Tuning a minibinder against a bacterial acetyltransferase

The target was the ribosomal-protein-S5-alanine N-acetyltransferase of Corynebacterium choanae, or possibly one domain of it: MWGCAVGLFGQWFSRLIPRAEHVAGRIGPVTTSTGDVISLRPLALSDANWWCSTRLREEHRLRPVEPTAPQGWVAAHTPRAFYDRFVAVQAARRDGICNALVIEQNGTPVGEVTLGGIERGALQRCWIGYWVAEHATGCHVATIAVALATDIAFHQLGLHRVTATYLENNPASGRVLTRNGYREEGFLVANIHINGQWEDHFLMALTADEFDTTAIARLQEAGIVLPGVPSPGDDEETVTVDQ

The starting design was a 94-residue minibinder: RFSFSNGKSREEVKEFLKKLKPRFKGEDADLLEFMIEDLENNKGIDDEDLIEVIIDLLEFLLDKLEDDSDDDDDDDDDEEDMKIIRELLDFIRR

Predicted complex (target, then binder):
Amino acid sequence: MWGCAVGLFGQWFSRLIPRAEHVAGRIGPVTTSTGDVISLRPLALSDANWWCSTRLREEHRLRPVEPTAPQGWVAAHTPRAFYDRFVAVQAARRDGICNALVIEQNGTPVGEVTLGGIERGALQRCWIGYWVAEHATGCHVATIAVALATDIAFHQLGLHRVTATYLENNPASGRVLTRNGYREEGFLVANIHINGQWEDHFLMALTADEFDTTAIARLQEAGIVLPGVPSPGDDEETVTVDQ
Amino acid sequence: RFSFSNGKSREEVKEFLKKLKPRFKGEDADLLEFMIEDLENNKGIDDEDLIEVIIDLLEFLLDKLEDDSDDDDDDDDDEEDMKIIRELLDFIRR
């Protein structure tokens, strides 16, 4: 279990800027330019089979870029390991520290995006991590999932700053972040133990006021996401279908 | 809120789960066993977190049984299983 700094800063500052404490339901759906329907939802016990089987099948893609599993990849993806992770995730979600969200493509789970390390008070920040199954590695699924999570962080959770890191040898992750407006802020030496070694990462970040529009709206303007129904504040007849 | 601070309540939930486990197979039985083990070992899991996961599993099993009951000729077994689960949920939630 990783990704949550329990209690260190959040307890001290939780009363300064109240917003929603965690993600409670489904986010989206949005439709890609190719017709795929993408949504996010909280992790559930019913995810055990697809999570374990997918991650075991895709060890060769995931293990080289994910934090080292101390007992090995297979041991980290048993039904018991999933259950232990689910218990920890539910606790962290209730405490407002972490939200593990399942990425659905056309109603089928294909990956996860995590809003973790949520710190309130003067910090109002979190980090994002994600993975997608090989059959869903088209640039739009991961890009849209990160956009939805970014918009959750800023507009549902009321955070000010979101960070993400990626490995030098994983530039596809860097492109997903760049497409969502994340800026490179640094280089983290020996940052995380990955697949048996301490690895360096690029540090990417985005703050709430850098754009006047949501991350999803920017993907709509870029032609990646099809136009949706306007928000309640935009329910006038000014909806345009031109891109 | 329901609490396991009374050791009797924790033991009663554990005994319900032990009665329920043999009625399931595969992953569902494994999940029930994991919960029984967590109740027996008290590995520092907060009671509130454990109760919430137990409720989530019981509701998951109910939904699964309701779907199978609609499509399956074994309705009597599924109905008895659902009754046991509902009794445990009522016990936990009172």

The site was a helical surface of the target. L45, P79, F82, Y83, F86, V87 and A91 supplied nonpolar area, with polar S46, N49 and Q90 and charged R80, D84 and R94 nearby. The binder met it mainly with its second helix, from E27 to D38, and its third, from E48 to F60, along with I45 in the loop between them.

No binding measurements lie behind this account, and every structure and outcome was computed. Each candidate was built on the running best and compared with it.

1. E27→V gave a gain in predicted affinity. The binder's glutamate had hydrogen-bonded to target N49, whereas valine rested against both N49 and P79. A proline ring offers mostly hydrocarbon, so a compact nonpolar neighbor plausibly suited this spot better than a long charged one. The candidate became the running best.

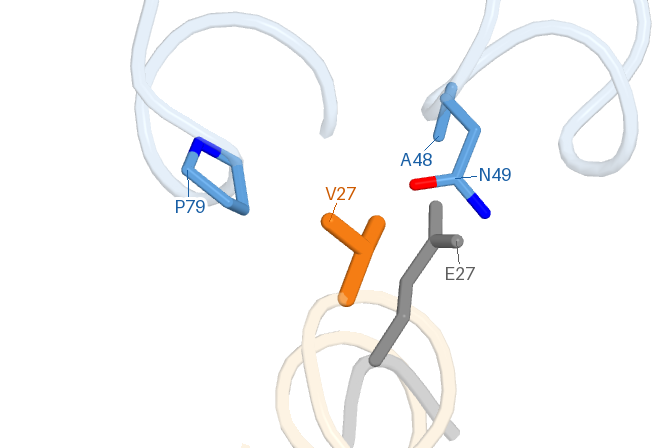
E27→V beside target A48, N49 and P79, with the old side chain in gray, the new one in orange and target residues in blue. Throughout, dashed lines are the polar contacts of just the one model drawn; only those that persist from model to model count as bonds in the text.

2. F34→M + D56→N rendered the binder less potent in the prediction. Methionine kept the phenylalanine's contacts with target P79, R80 and Y83. Asparagine kept the aspartate's contacts with target L45 and F86, including a hydrogen bond to the L45 backbone, and also reached A44. Elsewhere, binder E52 lost a salt bridge to target R94. That loss, the missing ring or the missing charge could each have mattered, and both substitutions were dropped.

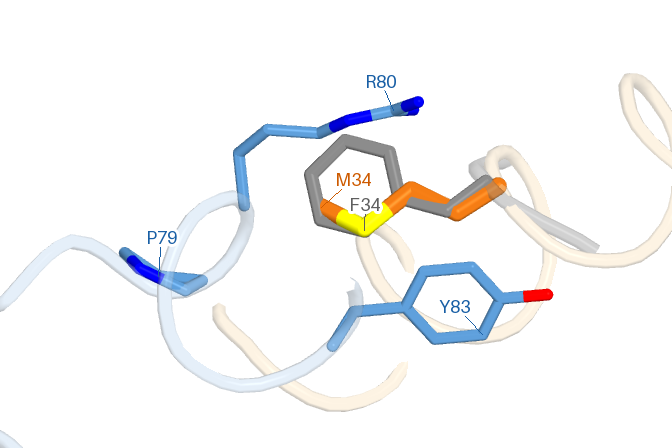
F34→M with target P79, R80 and Y83.

3. Predicted binding after D30→F was reduced. The aspartate had only grazed target P79, and the much larger ring did no more. It seemingly added bulk without finding a surface to cover, so D30 stayed.

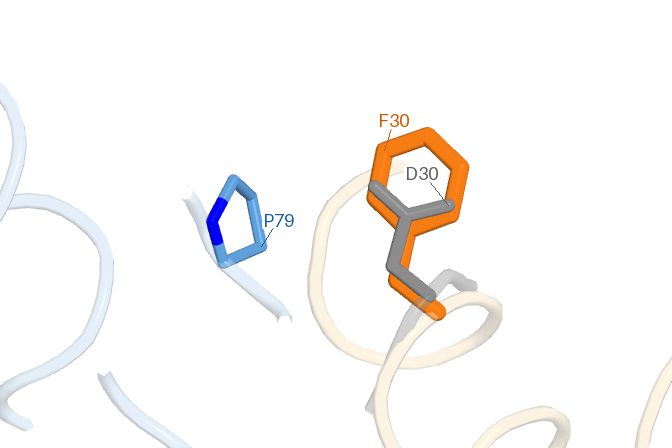
D30→F near target P79.

4. The binder with M35→L was expected to bind more avidly than the running best. Methionine had by then only a faint contact with target Y83, while leucine settled against it. A branched, less flexible side chain may have met the tyrosine more steadily. L35 was carried forward alongside V27.

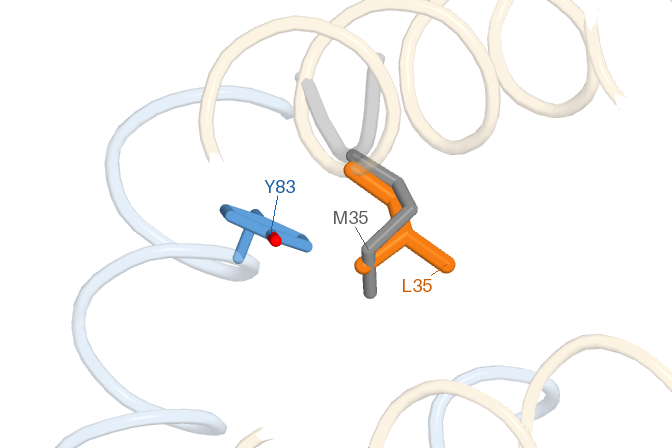
M35→L next to target Y83.

5. D30→K came out with a loss in predicted affinity. Lysine made fuller contact with target P79 than aspartate had, so the contacts did not explain the result. Reversing the charge may have carried a cost, and the substitution was discarded.

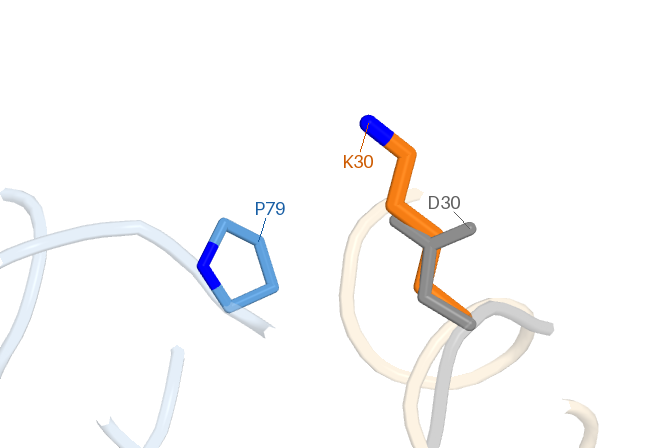
D30→K near target P79.

6. I45→M made the binder less potent, as modelled. Both side chains lay against target V87 from the binder's loop. With the partner unchanged, there was no clear cause, although methionine is more flexible than isoleucine. I45 was retained.

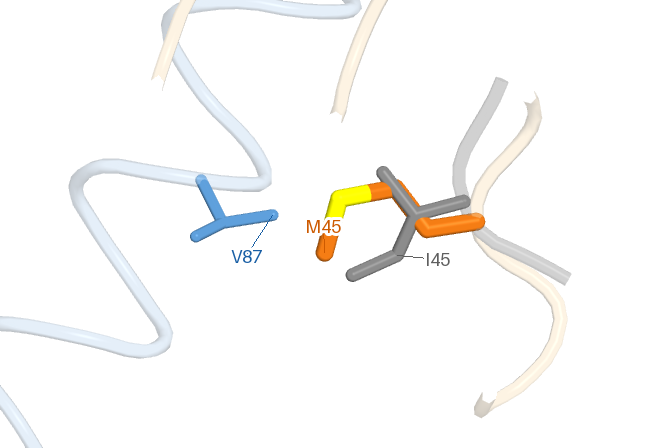
I45→M beside target V87.

7. Computed binding after F34→W fell sharply. Tryptophan touched the same target residues as phenylalanine, P79, R80 and Y83, but contacts disappeared elsewhere. Binder V27 came away from target N49, binder L31 from target A48, and binder D56 no longer leaned on target L45. The larger ring may have levered the surfaces apart, and F34 stayed.

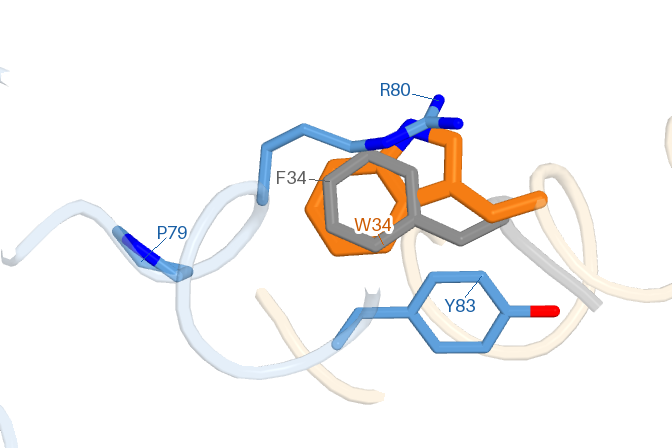
F34→W with target P79, R80 and Y83.

8. With D56→F, the binder was predicted to bind less avidly than the running best. Aspartate had touched target A44, L45 and F86 and accepted a hydrogen bond from the L45 backbone. Phenylalanine lay against target F86 and Q90 instead. An aromatic pairing apparently did not repay the loss of that polar anchor, so the aspartate remained.

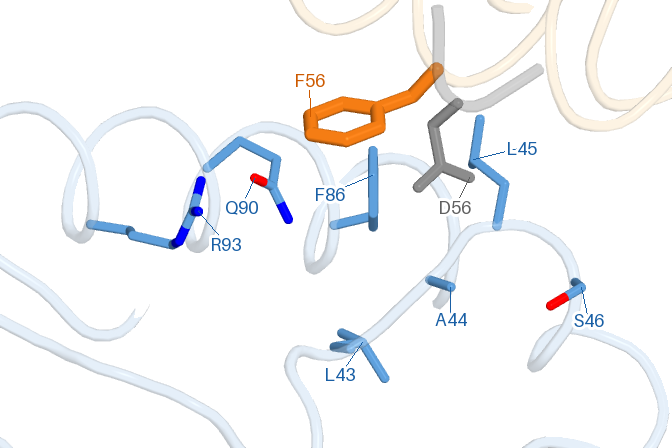
D56→F among target A44, L45, F86 and Q90.

9. I45→M + I54→V showed no real change in predicted affinity. Methionine again met target V87, and neither residue at binder position 54 made a lasting contact with the target. Since I45→M alone had fared worse, the smaller valine may have compensated from within the binder, though the interface did not show how. Neither was kept.

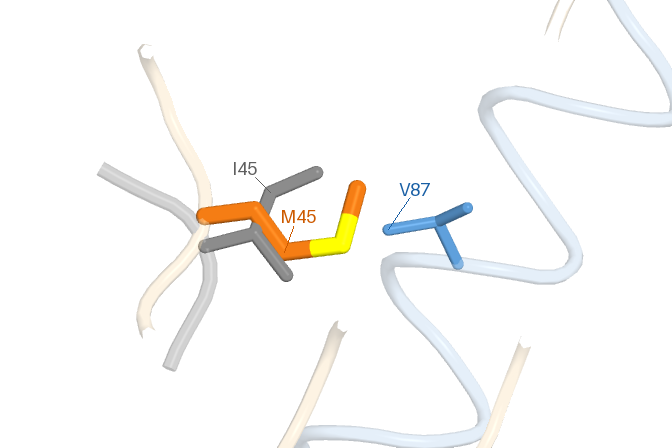
I45→M beside target V87, in the candidate also carrying I54→V.

10. D30→L left the binder about equally potent in the prediction. Leucine rested on target P79, which aspartate had merely brushed. It was tolerated where phenylalanine and lysine were not, perhaps because it was moderate in size and uncharged. The extra contact brought no advantage, and D30 stayed.

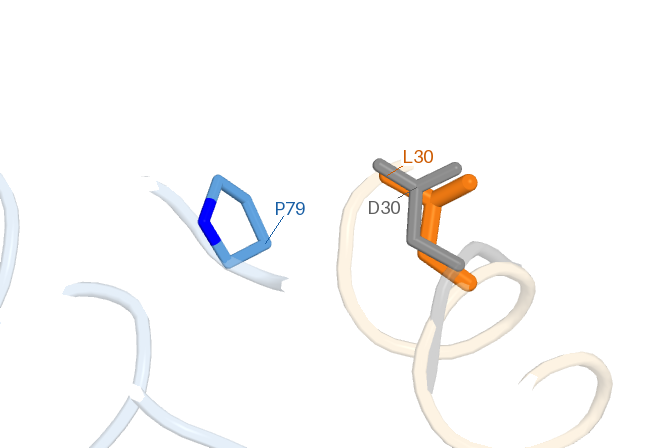
D30→L near target P79.

11. Modelled binding after L35→F was essentially unchanged. Phenylalanine lay against target Y83, as leucine had. Either nonpolar side chain seemed adequate here, with no evident reward for a ring, so the running best kept L35.

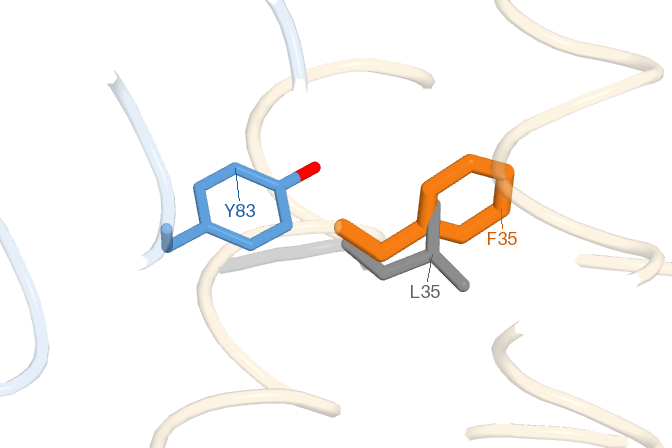
L35→F next to target Y83.

12. The binder with D38→E + D56→N was expected to bind far less avidly than the running best. Binder D38 had touched and hydrogen-bonded to target Y83, while binder D56 had held the target's L45 backbone. The candidate could not be placed reliably on the target, so its contacts were unknown. D56→N had appeared earlier with a milder loss, which cast suspicion on the longer glutamate without isolating it. Both were rejected.

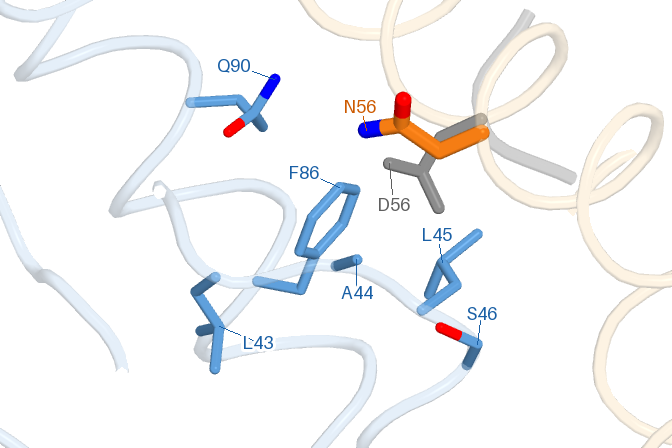
D56→N near target A44, L45 and F86, with the candidate laid onto the earlier design's pose.

13. V27→Q brought a loss in predicted affinity. Glutamine kept the valine's contacts with target N49 and P79, reached A48 and hydrogen-bonded to the N49 backbone. Meanwhile, binder L31 lost its contact with target A48, suggesting that glutamine had crowded in on its neighbor. Valine had now outperformed both long polar residues despite their hydrogen bonds, and it stayed.

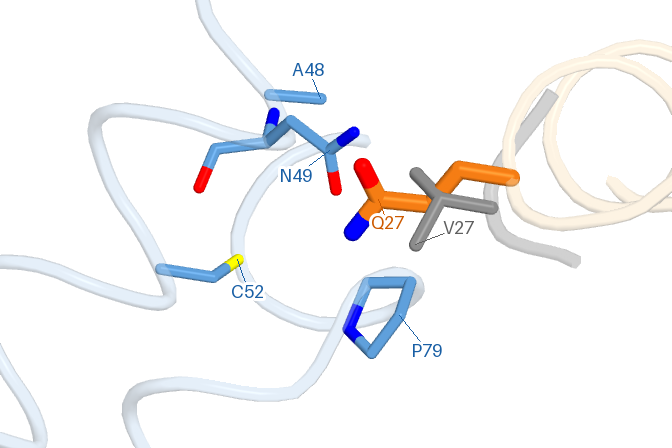
V27→Q among target A48, N49 and P79.

14. D38→A rendered the binder far less potent in the prediction. Alanine could not supply the aspartate's hydrogen bond to target Y83, nor the salt bridge to target R80 seen in the starting design, and no dependable binding arrangement emerged. This single substitution isolated the importance of D38, which was retained. Together with the glutamate candidate, it suggested that both the acid group and its reach mattered.

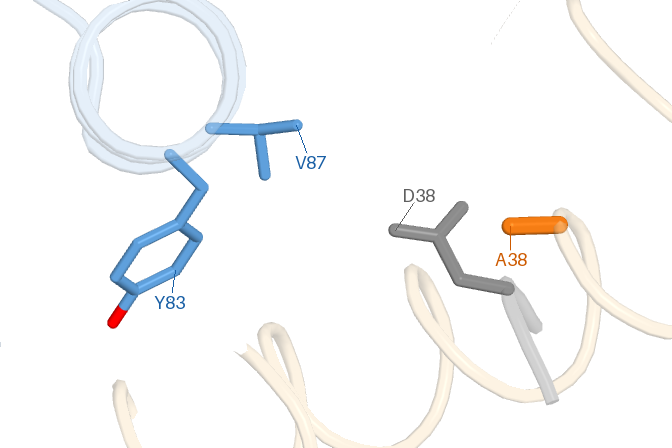
D38→A with target Y83 and V87.

15. Predicted binding after D49→Q stayed about level. Glutamine gave up the salt bridge to target R94, kept the contact with A91 and gained a hydrogen bond to the V87 backbone. One polar interaction seemed to substitute for another, and D49 remained.

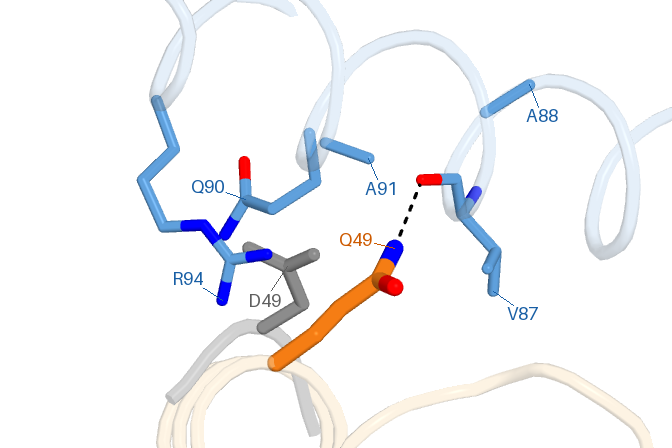
D49→Q near target V87, A91 and R94.

16. The binder with L31→F + L35→A was predicted to bind more avidly than the running best. Phenylalanine kept the leucine's contacts with target L45, A48 and Y83 and extended to F82, while alanine at 35 only skimmed Y83. Binder D56 gained a hydrogen bond to target Q90, and binder F60 reached target L45. In exchange, binder V27 left target N49, and binder D38 lost its hold on target Y83 and sat near the like-charged D84. The ring may have filled the nonpolar patch more completely, with alanine making room, but neither substitution was tried alone. Both entered the running best.

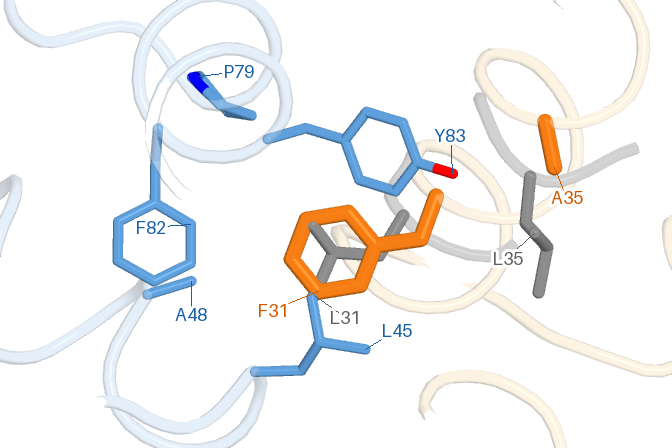
L31→F + L35→A among target L45, A48, P79, F82 and Y83.

17. D49→L produced no appreciable change in predicted affinity. Leucine traded the salt bridge to target R94 for contacts with V87 and Q90, while keeping A91. Binder D46 picked up a salt bridge to R94, and binder D38 regained its hydrogen bond to target Y83 and no longer sat close to D84. Binder V53, however, lost touch with target F86. These shifts seemed to cancel, so D49 stayed.

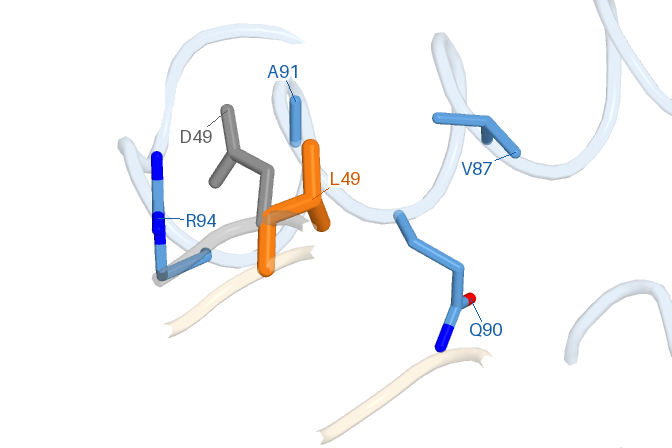
D49→L near target V87, Q90, A91 and R94.

18. A35→L + E52→D made the binder less potent, as computed. Leucine touched target Y83 as lightly as alanine had. Aspartate formed a salt bridge with target R94, where glutamate had simply rested against it, and binder D38 recovered its hydrogen bond to Y83. Those contacts did not account for a loss. Leucine may have crowded binder F31, or aspartate may have weakened the helix, but the effects could not be separated. Neither was adopted.

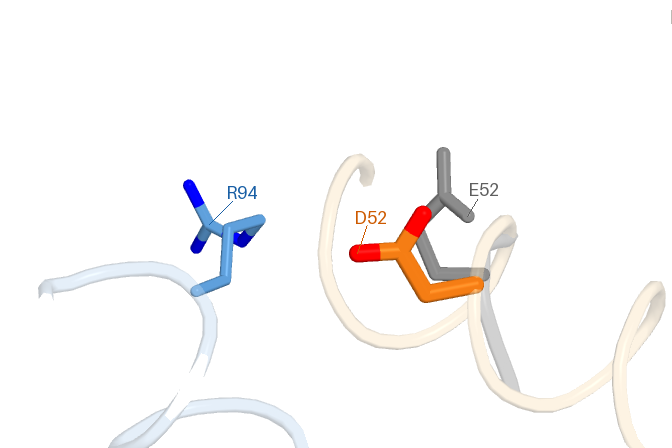
E52→D beside target R94.

The best design overall was candidate 16, which differed from the start by E27→V + L31→F + M35→A. It was predicted to bind far better than the starting design, with a confidently modelled interface: RFSFSNGKSREEVKEFLKKLKPRFKGVDADFLEFAIEDLENNKGIDDEDLIEVIIDLLEFLLDKLEDDSDDDDDDDDDEEDMKIIRELLDFIRR

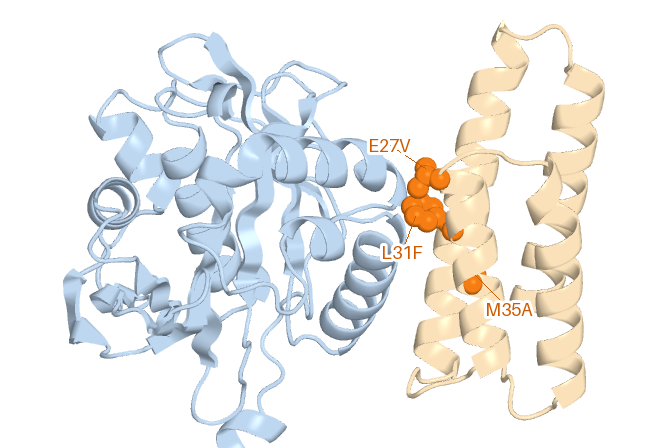
The whole final complex, with the target in pale blue, the binder in pale orange and the side chains that differ from the start as orange spheres.

The predictions favored a closely fitted nonpolar center. Binder F31 covered target L45, A48, F82 and Y83, and binder F34 covered target P79, R80 and Y83. Compact V27 suited the target's P79. Binder position 35 did well with leucine or phenylalanine beside L31, and with alanine beside F31, so those positions were best considered together. Binder V53 met target Y83, F86 and V87, and binder L57 and F60 met target L45, although these were never varied.

Around that center, the predictions favored acidic side chains. The clearest case was aspartate at binder position 38, which joined E37 in pairing with target R80 in the final design. Binder D56, ending near target F86 and Q90, was also worth keeping. Binder position 49, facing target A91 and R94, was forgiving and accepted aspartate, glutamine or leucine.

On the binder, the predictions argued most strongly against removing the aspartate at 38 or enlarging 34 to tryptophan. They also disfavored long polar residues at 27, phenylalanine or lysine at 30, methionine alone at 45 and phenylalanine at 56. An added hydrogen bond or salt bridge did not by itself signal better predicted binding, so each substitution had to be judged along with what happened to its neighbors.